Fitting a nanobody to a Pseudomonas OmpA family protein

The starting design is a 113-residue nanobody that sits across a helix and a strand of its target, an OmpA family protein from Pseudomonas. All structures and binding outcomes here are computed predictions, not measurements.

Target: MKFDFDKSNVKSQYMPDINNVADFMKQYPSTTTTVAGYTDSVGTDAYNLKLSQRRADAVRAALVNQGVASNRVDAVGHGKANPVATNATAEGRALNRRVEATVQAEAK

Starting nanobody, numbered sequentially along the chain: DVQLVESGGGLVQPGGSLRLSCAASESILKKYLMAWYRQGPGEQRELVAVISDVGPTRYADSVKGRFTISRDNAKNMVYLLMSNLRPEDTAVYYCNRIFADPWGQGTQVTVSS

Computed backbone of the complex, before any changes:
């Protein structure tokens, strides 16, 4: 899930995926999700930790608004850590401005 | 950098079957919801099927009973078995983690009489 520079709003194009994950988690009540927020390398470490946390919180809030219990979603900002593309180009920085989500299911 | 490669598409008659394959790295398959999406001509990309790392699945209503998503963790593969195909199933099919960007090139499925 990508974000515009210095933005933390969930774009409307991702709302179908939000709804699908929420429905999956409601169908399987033992599942949890970890939402990890990231930035590109522009700005201070402290600023980017806050921005990435806001991105993760926005995705968490969207899931909770679709009926997922809040204690089943963990949202963590990682700032500029773990780039997926080079920060040397605008295209690479756009790819780094993202949220990633994992969904854990308990094997029973 | 995480990469996903879709394959197995083609031209098929209505009522036919295809098996799509998604090759992924081990780190993708272990902890993520994996999904097949499709995008038909002039349409938005839609989710078709979802599979968790331990087996639970979910399907779009339009494909329930006809499509089966599966995974082979030993081979780092996700599959979509499509049966009883219809012209409206014509699309480019993509495999990805839920919420992930970027997308691969996809694999074209064409259902034509």
């Amino acid at each position: 899930m990508k974000f515009d520079f210095d933005k933390s709003n969930v774009k409307s194009q991702y709302m179908p995926d939000i709804n699908n994950v929420a429905d999956f988690m409601k169908q399987y009540p033992s599942t949890t999700t970890t939402v990890a927020g990231y930035t590109d390398s522009v700005g201070t470490d402290a600023y980017n930790l806050k921005l990435s946390q806001r991105r993760a919180d926005a995705v968490r809030a969207a899931l909770v608004n679709q009926g997922v219990a809040s204690n089943r979603v963990d949202a963590v900002g990682h700032g500029k850590a773990n780039p997926v593309a080079t920060n040397a180009t605008a295209e690479g920085r756009a790819l780094n401005r993202r949220v990633e989500a994992t969904v854990q299911a308990e094997a029973k | 950098d995480v990469q996903l490669v879709e394959s197995g598409g083609g031209l098929v008659q209505p009522g036919g079957s295809l098996r799509l394959s998604c090759a992924a790295s081990e780190s993708i398959l272990k902890k993520y919801l994996m999904a097949w999406y499709r995008q038909g001509p002039g349409e938005q990309r839609e989710l078709v099927a979802v599979i968790s790392d331990v087996g639970p699945t979910r399907y779009a209503d339009s494909v329930k009973g006809r499509f089966t998503i599966s995974r082979d963790n030993a081979k780092n593969m996700v599959y979509l078995l499509m049966s009883n195909l219809r012209p409206e199933d014509t699309a480019v099919y993509y495999c990805n983690r839920i919420f992930a960007d970027p997308w691969g090139q996809g694999t074209q499925v064409t259902v034509s009489s």

The binder's Leu33, Val50, Ser52, Pro56 and Arg58 surround Phe24 on the target helix. In CDR3, Ile98 rests on target Val21, while Phe99 lies among target Met1, Asp17, Ile18, Val21 and Ala101. CDR1 follows the target strand, and framework residues Tyr37 and Leu47 meet target Asp17 and Asn20.

Is p.Val54Leu/p.Pro56Gly/p.Asp101Gly a good idea for binding? Result: a bad idea; predicted affinity drops sharply. The variant has no reliable pose. It removes the proline ring from target Phe24 and Tyr28, removes the aspartate that meets target Lys2 and Tyr14, and enlarges the side chain against target Ala105. These effects cannot be separated.

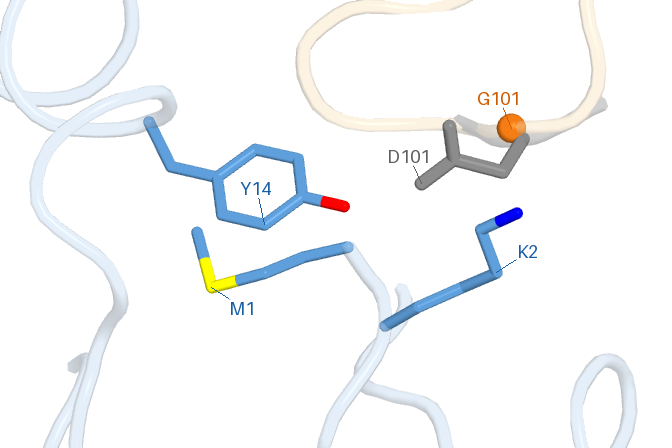
Binder p.Asp101Gly, laid onto the earlier pose near target Met1, Lys2 and Tyr14, with old side chains gray, new ones orange and target residues blue. In every panel, a dashed line is a polar contact in that particular model; the text counts only contacts that most of the models share.

Is p.Thr57Met/p.Phe99Leu worse at binding than the best design so far? Result: no, it is predicted to be better, and both substitutions carry forward. Met57 keeps the backbone hydrogen bond to target Tyr28. Leu99 loses target Ala101 but retains the other contacts and adds a backbone hydrogen bond to target Asp17. Leucine may fit this mostly hydrophobic pocket more easily, though either substitution could be responsible. The gain comes even as binder Arg58 loses its salt bridge to target Asp23.

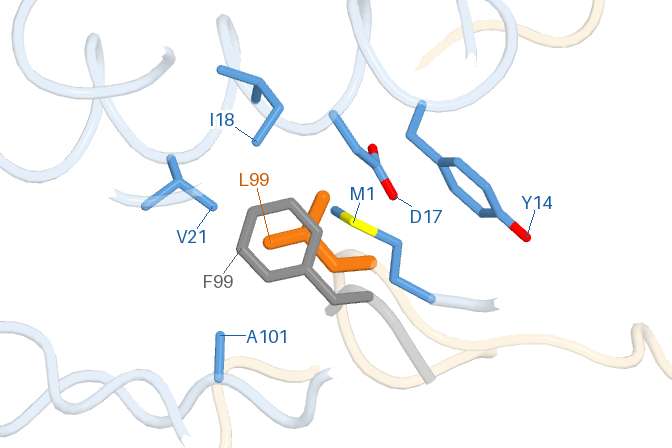
Binder p.Phe99Leu among target Met1, Tyr14, Asp17, Ile18, Val21 and Ala101.

What does p.Pro56Glu/p.Arg58Tyr/p.Ala100Asp do to target engagement? Result: engagement is probably much weaker. No dependable pose emerges. Glutamate brings charge to the target's Phe24 and Tyr28 rings, and tyrosine replaces an arginine that hydrogen-bonds to target Gln27. Either could be costly, as could the new charge at binder position 100, which previously just grazed target Met1.

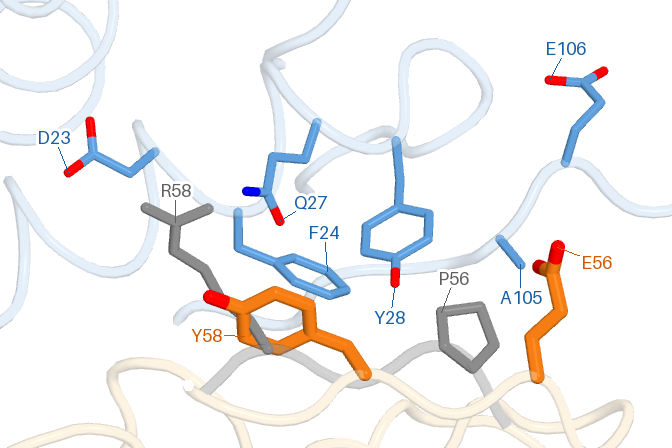
Binder p.Arg58Tyr and p.Pro56Glu with target Asp23, Phe24, Gln27, Tyr28, Ala105 and Glu106.

How does p.Leu33Ile/p.Arg58Glu compare with the best design so far? Result: it probably underperforms by a wide margin. Its placement is uncertain. Isoleucine branches closer to the backbone than leucine, which may spoil the packing on target Phe24 and Val103, while glutamate puts a negative charge near target Asp23.

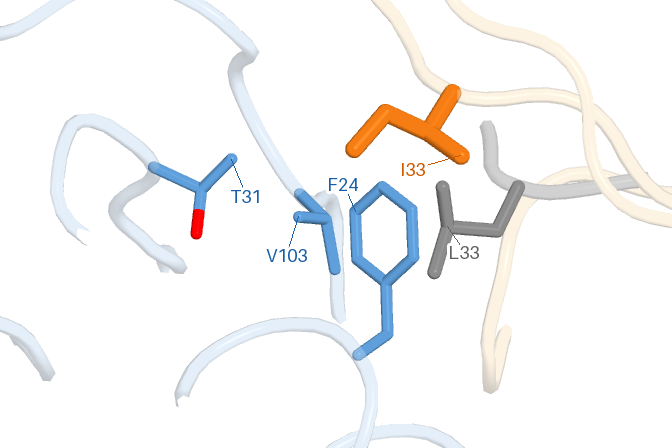
Binder p.Leu33Ile beside target Phe24, Thr31 and Val103.

Does p.Lys31Phe/p.Ser52Ile help or hurt? Result: it hurts predicted binding badly. Ile52 packs on target Phe24, which serine only brushed, and binder Leu33 gains target Val21. But Phe31 loses lysine's contact with target Thr102 and its backbone hydrogen bond to target Val103, and binder Val54 leaves target Ala105. The added bulk may shift CDR1 off the strand.

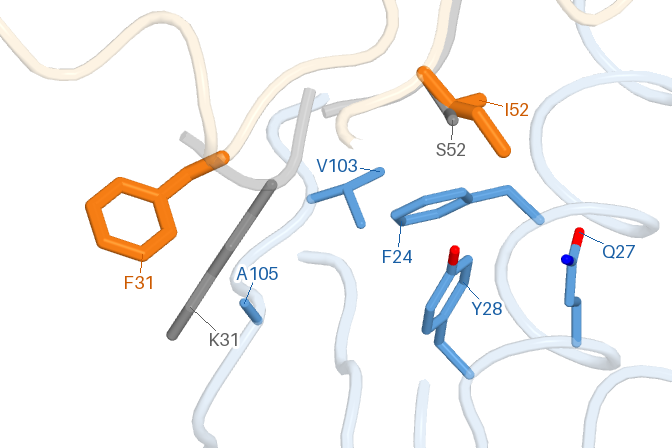
Binder p.Lys31Phe and p.Ser52Ile, with the old binder laid onto the new pose, near target Phe24, Gln27, Tyr28, Val103 and Ala105.

Is p.Leu33Met an upgrade for binding? Result: no, it is a large predicted downgrade. Methionine still touches target Phe24 and Val103, but binder Lys31 loses its backbone hydrogen bond to Val103. That alone may not explain so steep a drop. Since this is the only substitution, leucine's shape seems to matter beyond its hydrophobicity.

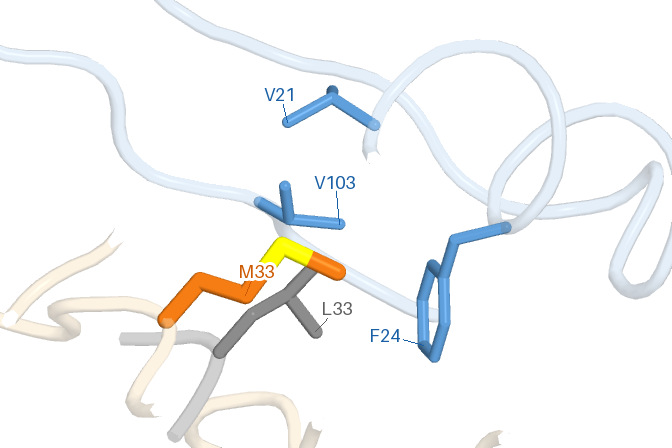
Binder p.Leu33Met beside target Val21, Phe24 and Val103.

Is p.Tyr32Thr/p.Val54Leu/p.Pro56Thr a good idea or a bad one? Result: a bad one; predicted binding falls steeply. The model finds no convincing pose. The threonines replace rings that packed on target Thr102 and on target Phe24 and Tyr28, plausibly thinning both patches. Leucine also alters the side chain facing the target's Ala105 to Ala107 tail.

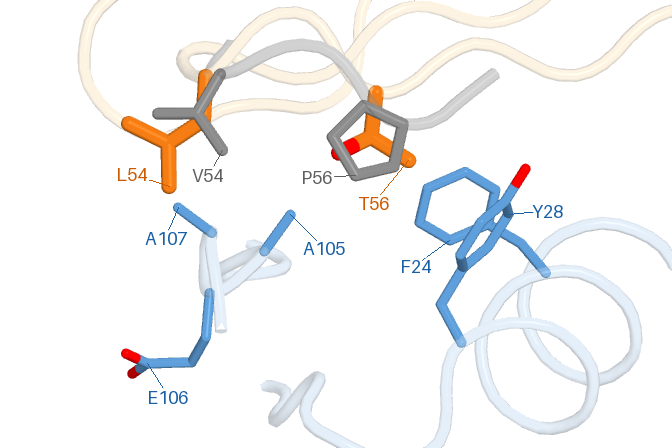
Binder p.Pro56Thr and p.Val54Leu with target Phe24, Tyr28, Ala105, Glu106 and Ala107.

Does p.Pro56Tyr bind worse than the best design so far? Result: no, it is predicted to bind better, and it carries forward. Tyrosine keeps target Phe24 and Tyr28 and extends to target Thr31 and Ala105. Binder Val54 gives up Ala105, while binder Arg58 adds packing on target Gln27. The larger ring probably covers this aromatic patch more fully.

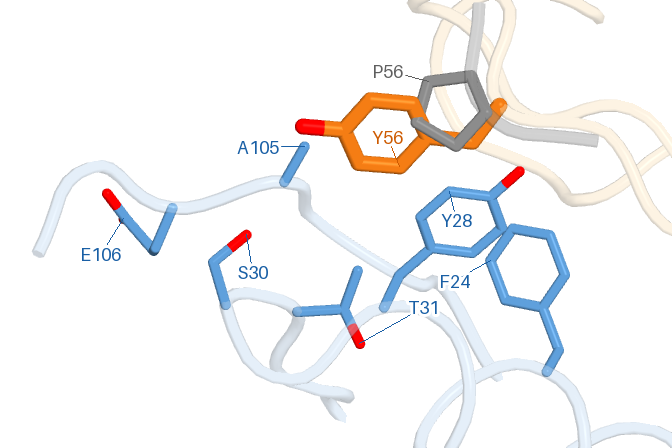
Binder p.Pro56Tyr with target Phe24, Tyr28, Ser30, Thr31, Ala105 and Glu106.

What follows from p.Tyr56Ser/p.Leu99Arg/p.Ala100Arg? Result: probably far weaker engagement. The pose becomes unreliable. Serine is too small to cover what tyrosine did, and Arg99 brings charge to where leucine met target Met1, Ile18 and Val21. Both are plausible causes, and the neighboring Arg100 may contribute.

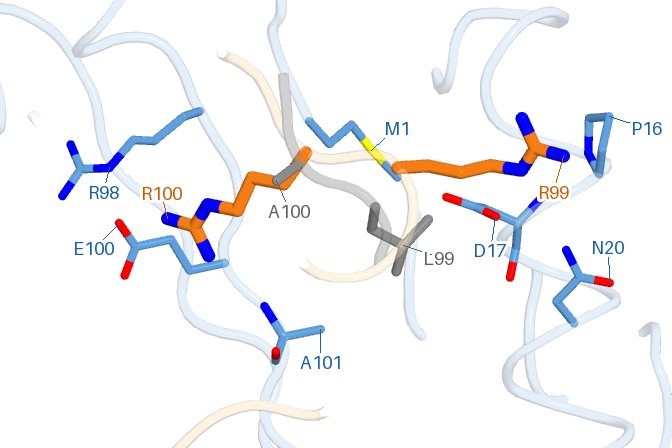
Binder p.Leu99Arg and p.Ala100Arg, laid onto the earlier pose near target Met1, Pro16, Asp17, Asn20, Arg98, Glu100 and Ala101.

How does p.Ile98Asn/p.Ala100Arg measure up? Result: it probably falls far short of the best design so far. No clear pose is found. Ile98 packed on target Asp17, Asn20 and Val21, and polar asparagine is likely a poor partner for the valine. Arginine may also crowd the spot where alanine skimmed target Met1.

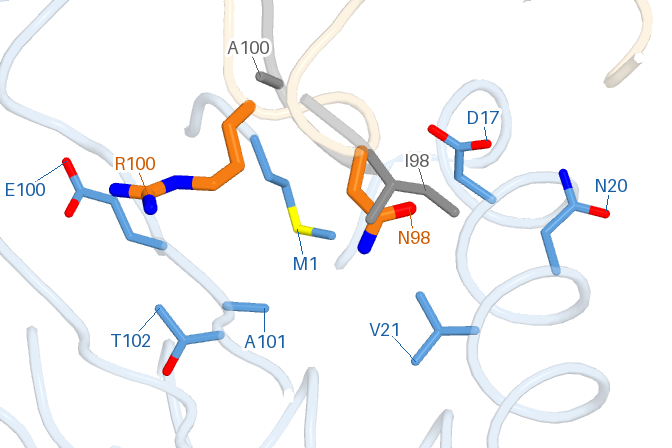
Binder p.Ile98Asn and p.Ala100Arg, laid onto the earlier pose near target Met1, Asp17, Asn20, Val21, Glu100, Ala101 and Thr102.

Does p.Lys31Gly/p.Tyr56Leu/p.Asp101Gly help or hurt? Result: it helps predicted binding, and all three carry forward. Gly31 trades packing on target Thr102 for a restored backbone hydrogen bond to target Val103. Leu56 keeps only target Phe24 and Tyr28. Gly101 makes no lasting contact, giving up a salt bridge to target Lys2 and a hydrogen bond to target Tyr14. Meanwhile, binder Leu99 regains target Ala101 but loses its hydrogen bond to target Asp17, and binder Ala100 reaches target Glu100. The glycines may let both loops settle against the strand, though no substitution can be credited alone.

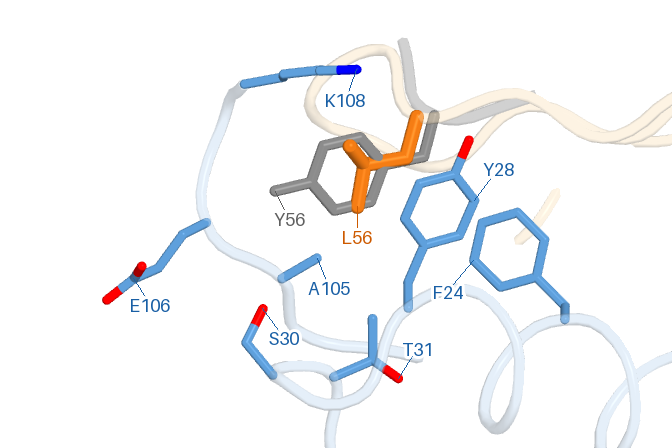
Binder p.Tyr56Leu with target Phe24, Tyr28, Ser30, Thr31, Ala105, Glu106 and Lys108.

Is p.Ser52Tyr/p.Leu99Gly an upgrade? Result: no, it is predicted to be a severe downgrade. The variant lacks a trustworthy pose. Glycine removes the side chain that filled the pocket around target Ile18 and Val21, and tyrosine may be too large for serine's place against target Phe24.

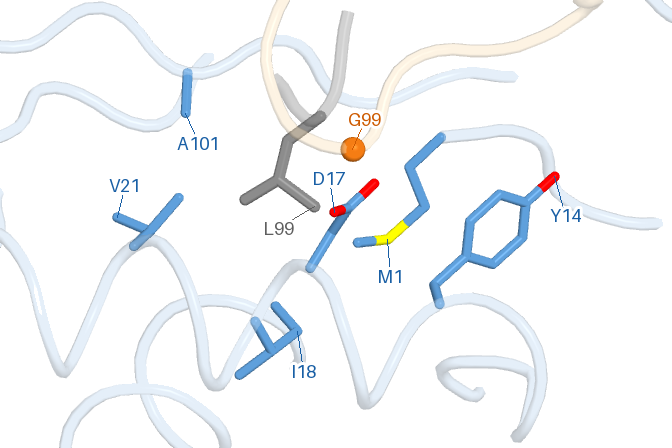
Binder p.Leu99Gly, laid onto the earlier pose near target Met1, Tyr14, Asp17, Ile18, Val21 and Ala101.

Is p.Gly31Leu/p.Val50Ala/p.Val54Leu a good idea? Result: no; expected affinity drops a long way. Leu31 keeps the bond to target Val103 and adds packing on target Thr102. Ala50 still meets target Phe24, and Leu54 only grazes the target's tail, as valine did. Binder Ala100 loses target Glu100, but these modest changes do not explain the size of the loss.

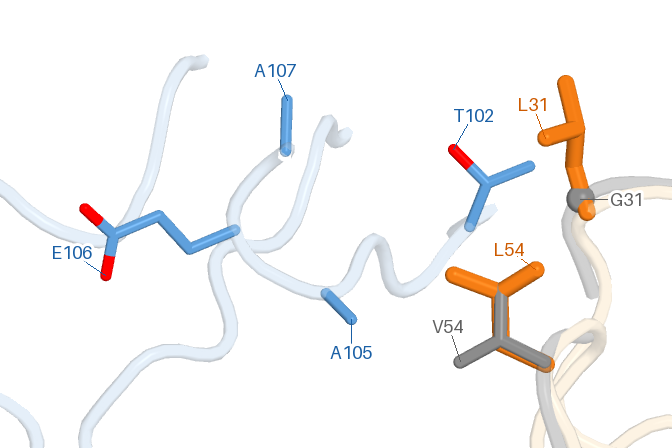
Binder p.Gly31Leu and p.Val54Leu with target Thr102, Ala105, Glu106 and Ala107.

Is p.Gly31Asp/p.Leu56Tyr/p.Arg58Ala worse than the best design so far? Result: yes, it is predicted to be much worse. It has no settled pose. Tyr56 was favorable earlier, so suspicion falls on the other substitutions. Alanine cannot match arginine's reach across target Asp23, Phe24 and Gln27, and aspartate adds charge beside the backbone bond to target Val103.

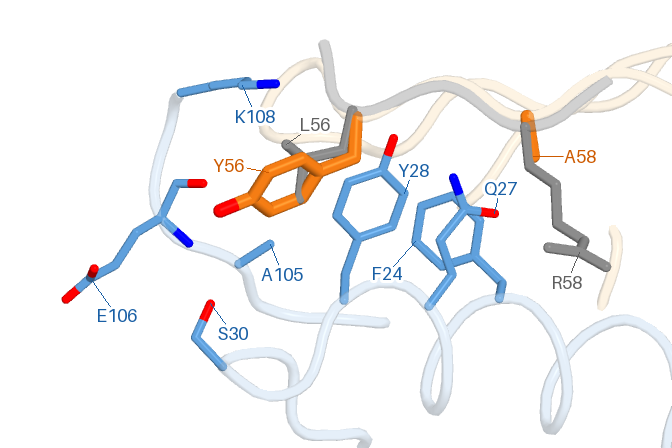
Binder p.Leu56Tyr and p.Arg58Ala, laid onto the earlier pose near target Phe24, Gln27, Tyr28, Ser30, Ala105, Glu106 and Lys108.

What is the consequence of p.Leu56Lys/p.Ile98Arg/p.Leu99Phe? Result: probably much weaker engagement. The binder cannot be placed reliably. Phe99 occupied its pocket in the starting design, so the likelier problems are the new charges, with lysine facing target Phe24 and Tyr28 and arginine facing target Val21. Nearby target Asp17 apparently does not compensate.

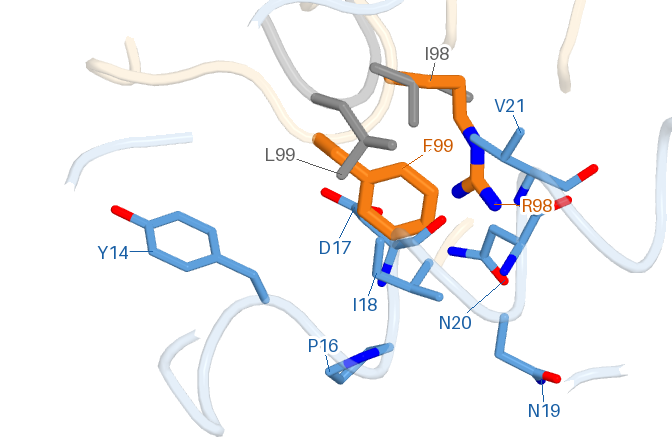
Binder p.Leu99Phe and p.Ile98Arg, laid onto the earlier pose near target Tyr14, Pro16, Asp17, Ile18, Asn19, Asn20 and Val21.

How does p.Gly31Ile/p.Ile98Tyr compare? Result: it probably trails the best design so far badly. Again the pose is uncertain. Tyrosine may not fit where isoleucine lay against target Asp17 and Val21, and branched Ile31 could hinder the backbone's approach to target Val103.

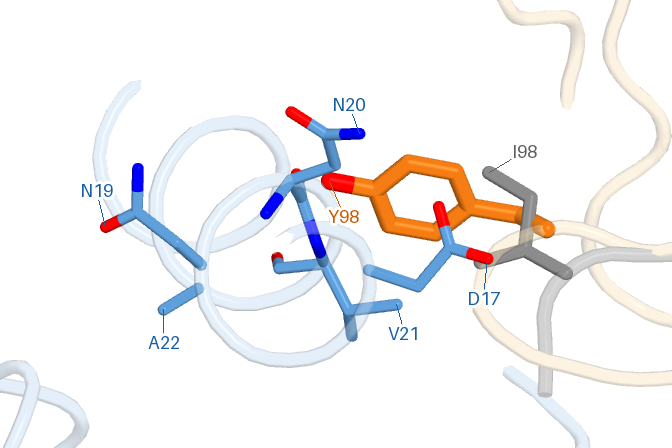
Binder p.Ile98Tyr, laid onto the earlier pose near target Asp17, Asn19, Asn20, Val21 and Ala22.

The best design overall is p.Lys31Gly/p.Pro56Leu/p.Thr57Met/p.Phe99Leu/p.Asp101Gly relative to the start. It has a confidently modelled interface and is predicted to bind far better.

Final nanobody: DVQLVESGGGLVQPGGSLRLSCAASESILKGYLMAWYRQGPGEQRELVAVISDVGLMRYADSVKGRFTISRDNAKNMVYLLMSNLRPEDTAVYYCNRILAGPWGQGTQVTVSS

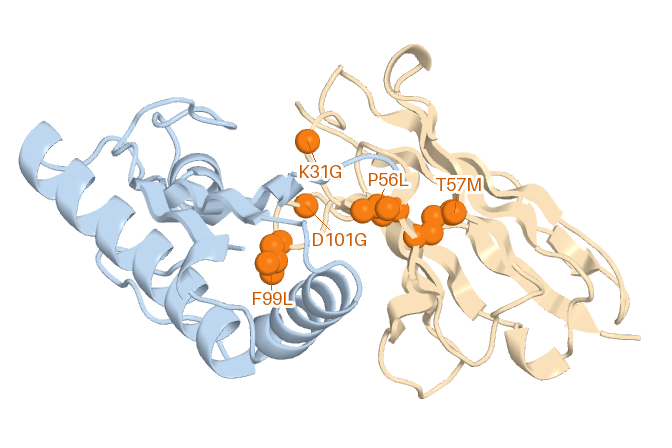
The final complex, with the target pale blue, the binder pale orange and side chains that differ from the start as orange spheres.

For this target, the predictions favor well-fitted hydrophobic side chains on the helix. Around target Phe24 and Tyr28, that means leucine at binder position 33 and leucine or tyrosine at 56, supported by Val50, a small Ser52 and the long reach of Arg58. Around target Val21, it means Ile98 and Leu99. Binder Tyr37 hydrogen-bonds to target Asp17 and Tyr32 to target Glu100, while the backbones of binder Gly31, Met57 and Leu99 bond to target Val103, Tyr28 and Met1. The salt bridges to target Lys2 and Asp23 appear dispensable.

The predictions argue against methionine at binder position 33 and, more tentatively because the substitutions came in groups, against charged or small polar residues at 56, 98 and 99. Replacing Arg58, emptying the pocket at 99, or adding bulk at 52, 54, 98 or 100 also looks risky, as does moving away from glycine at 31.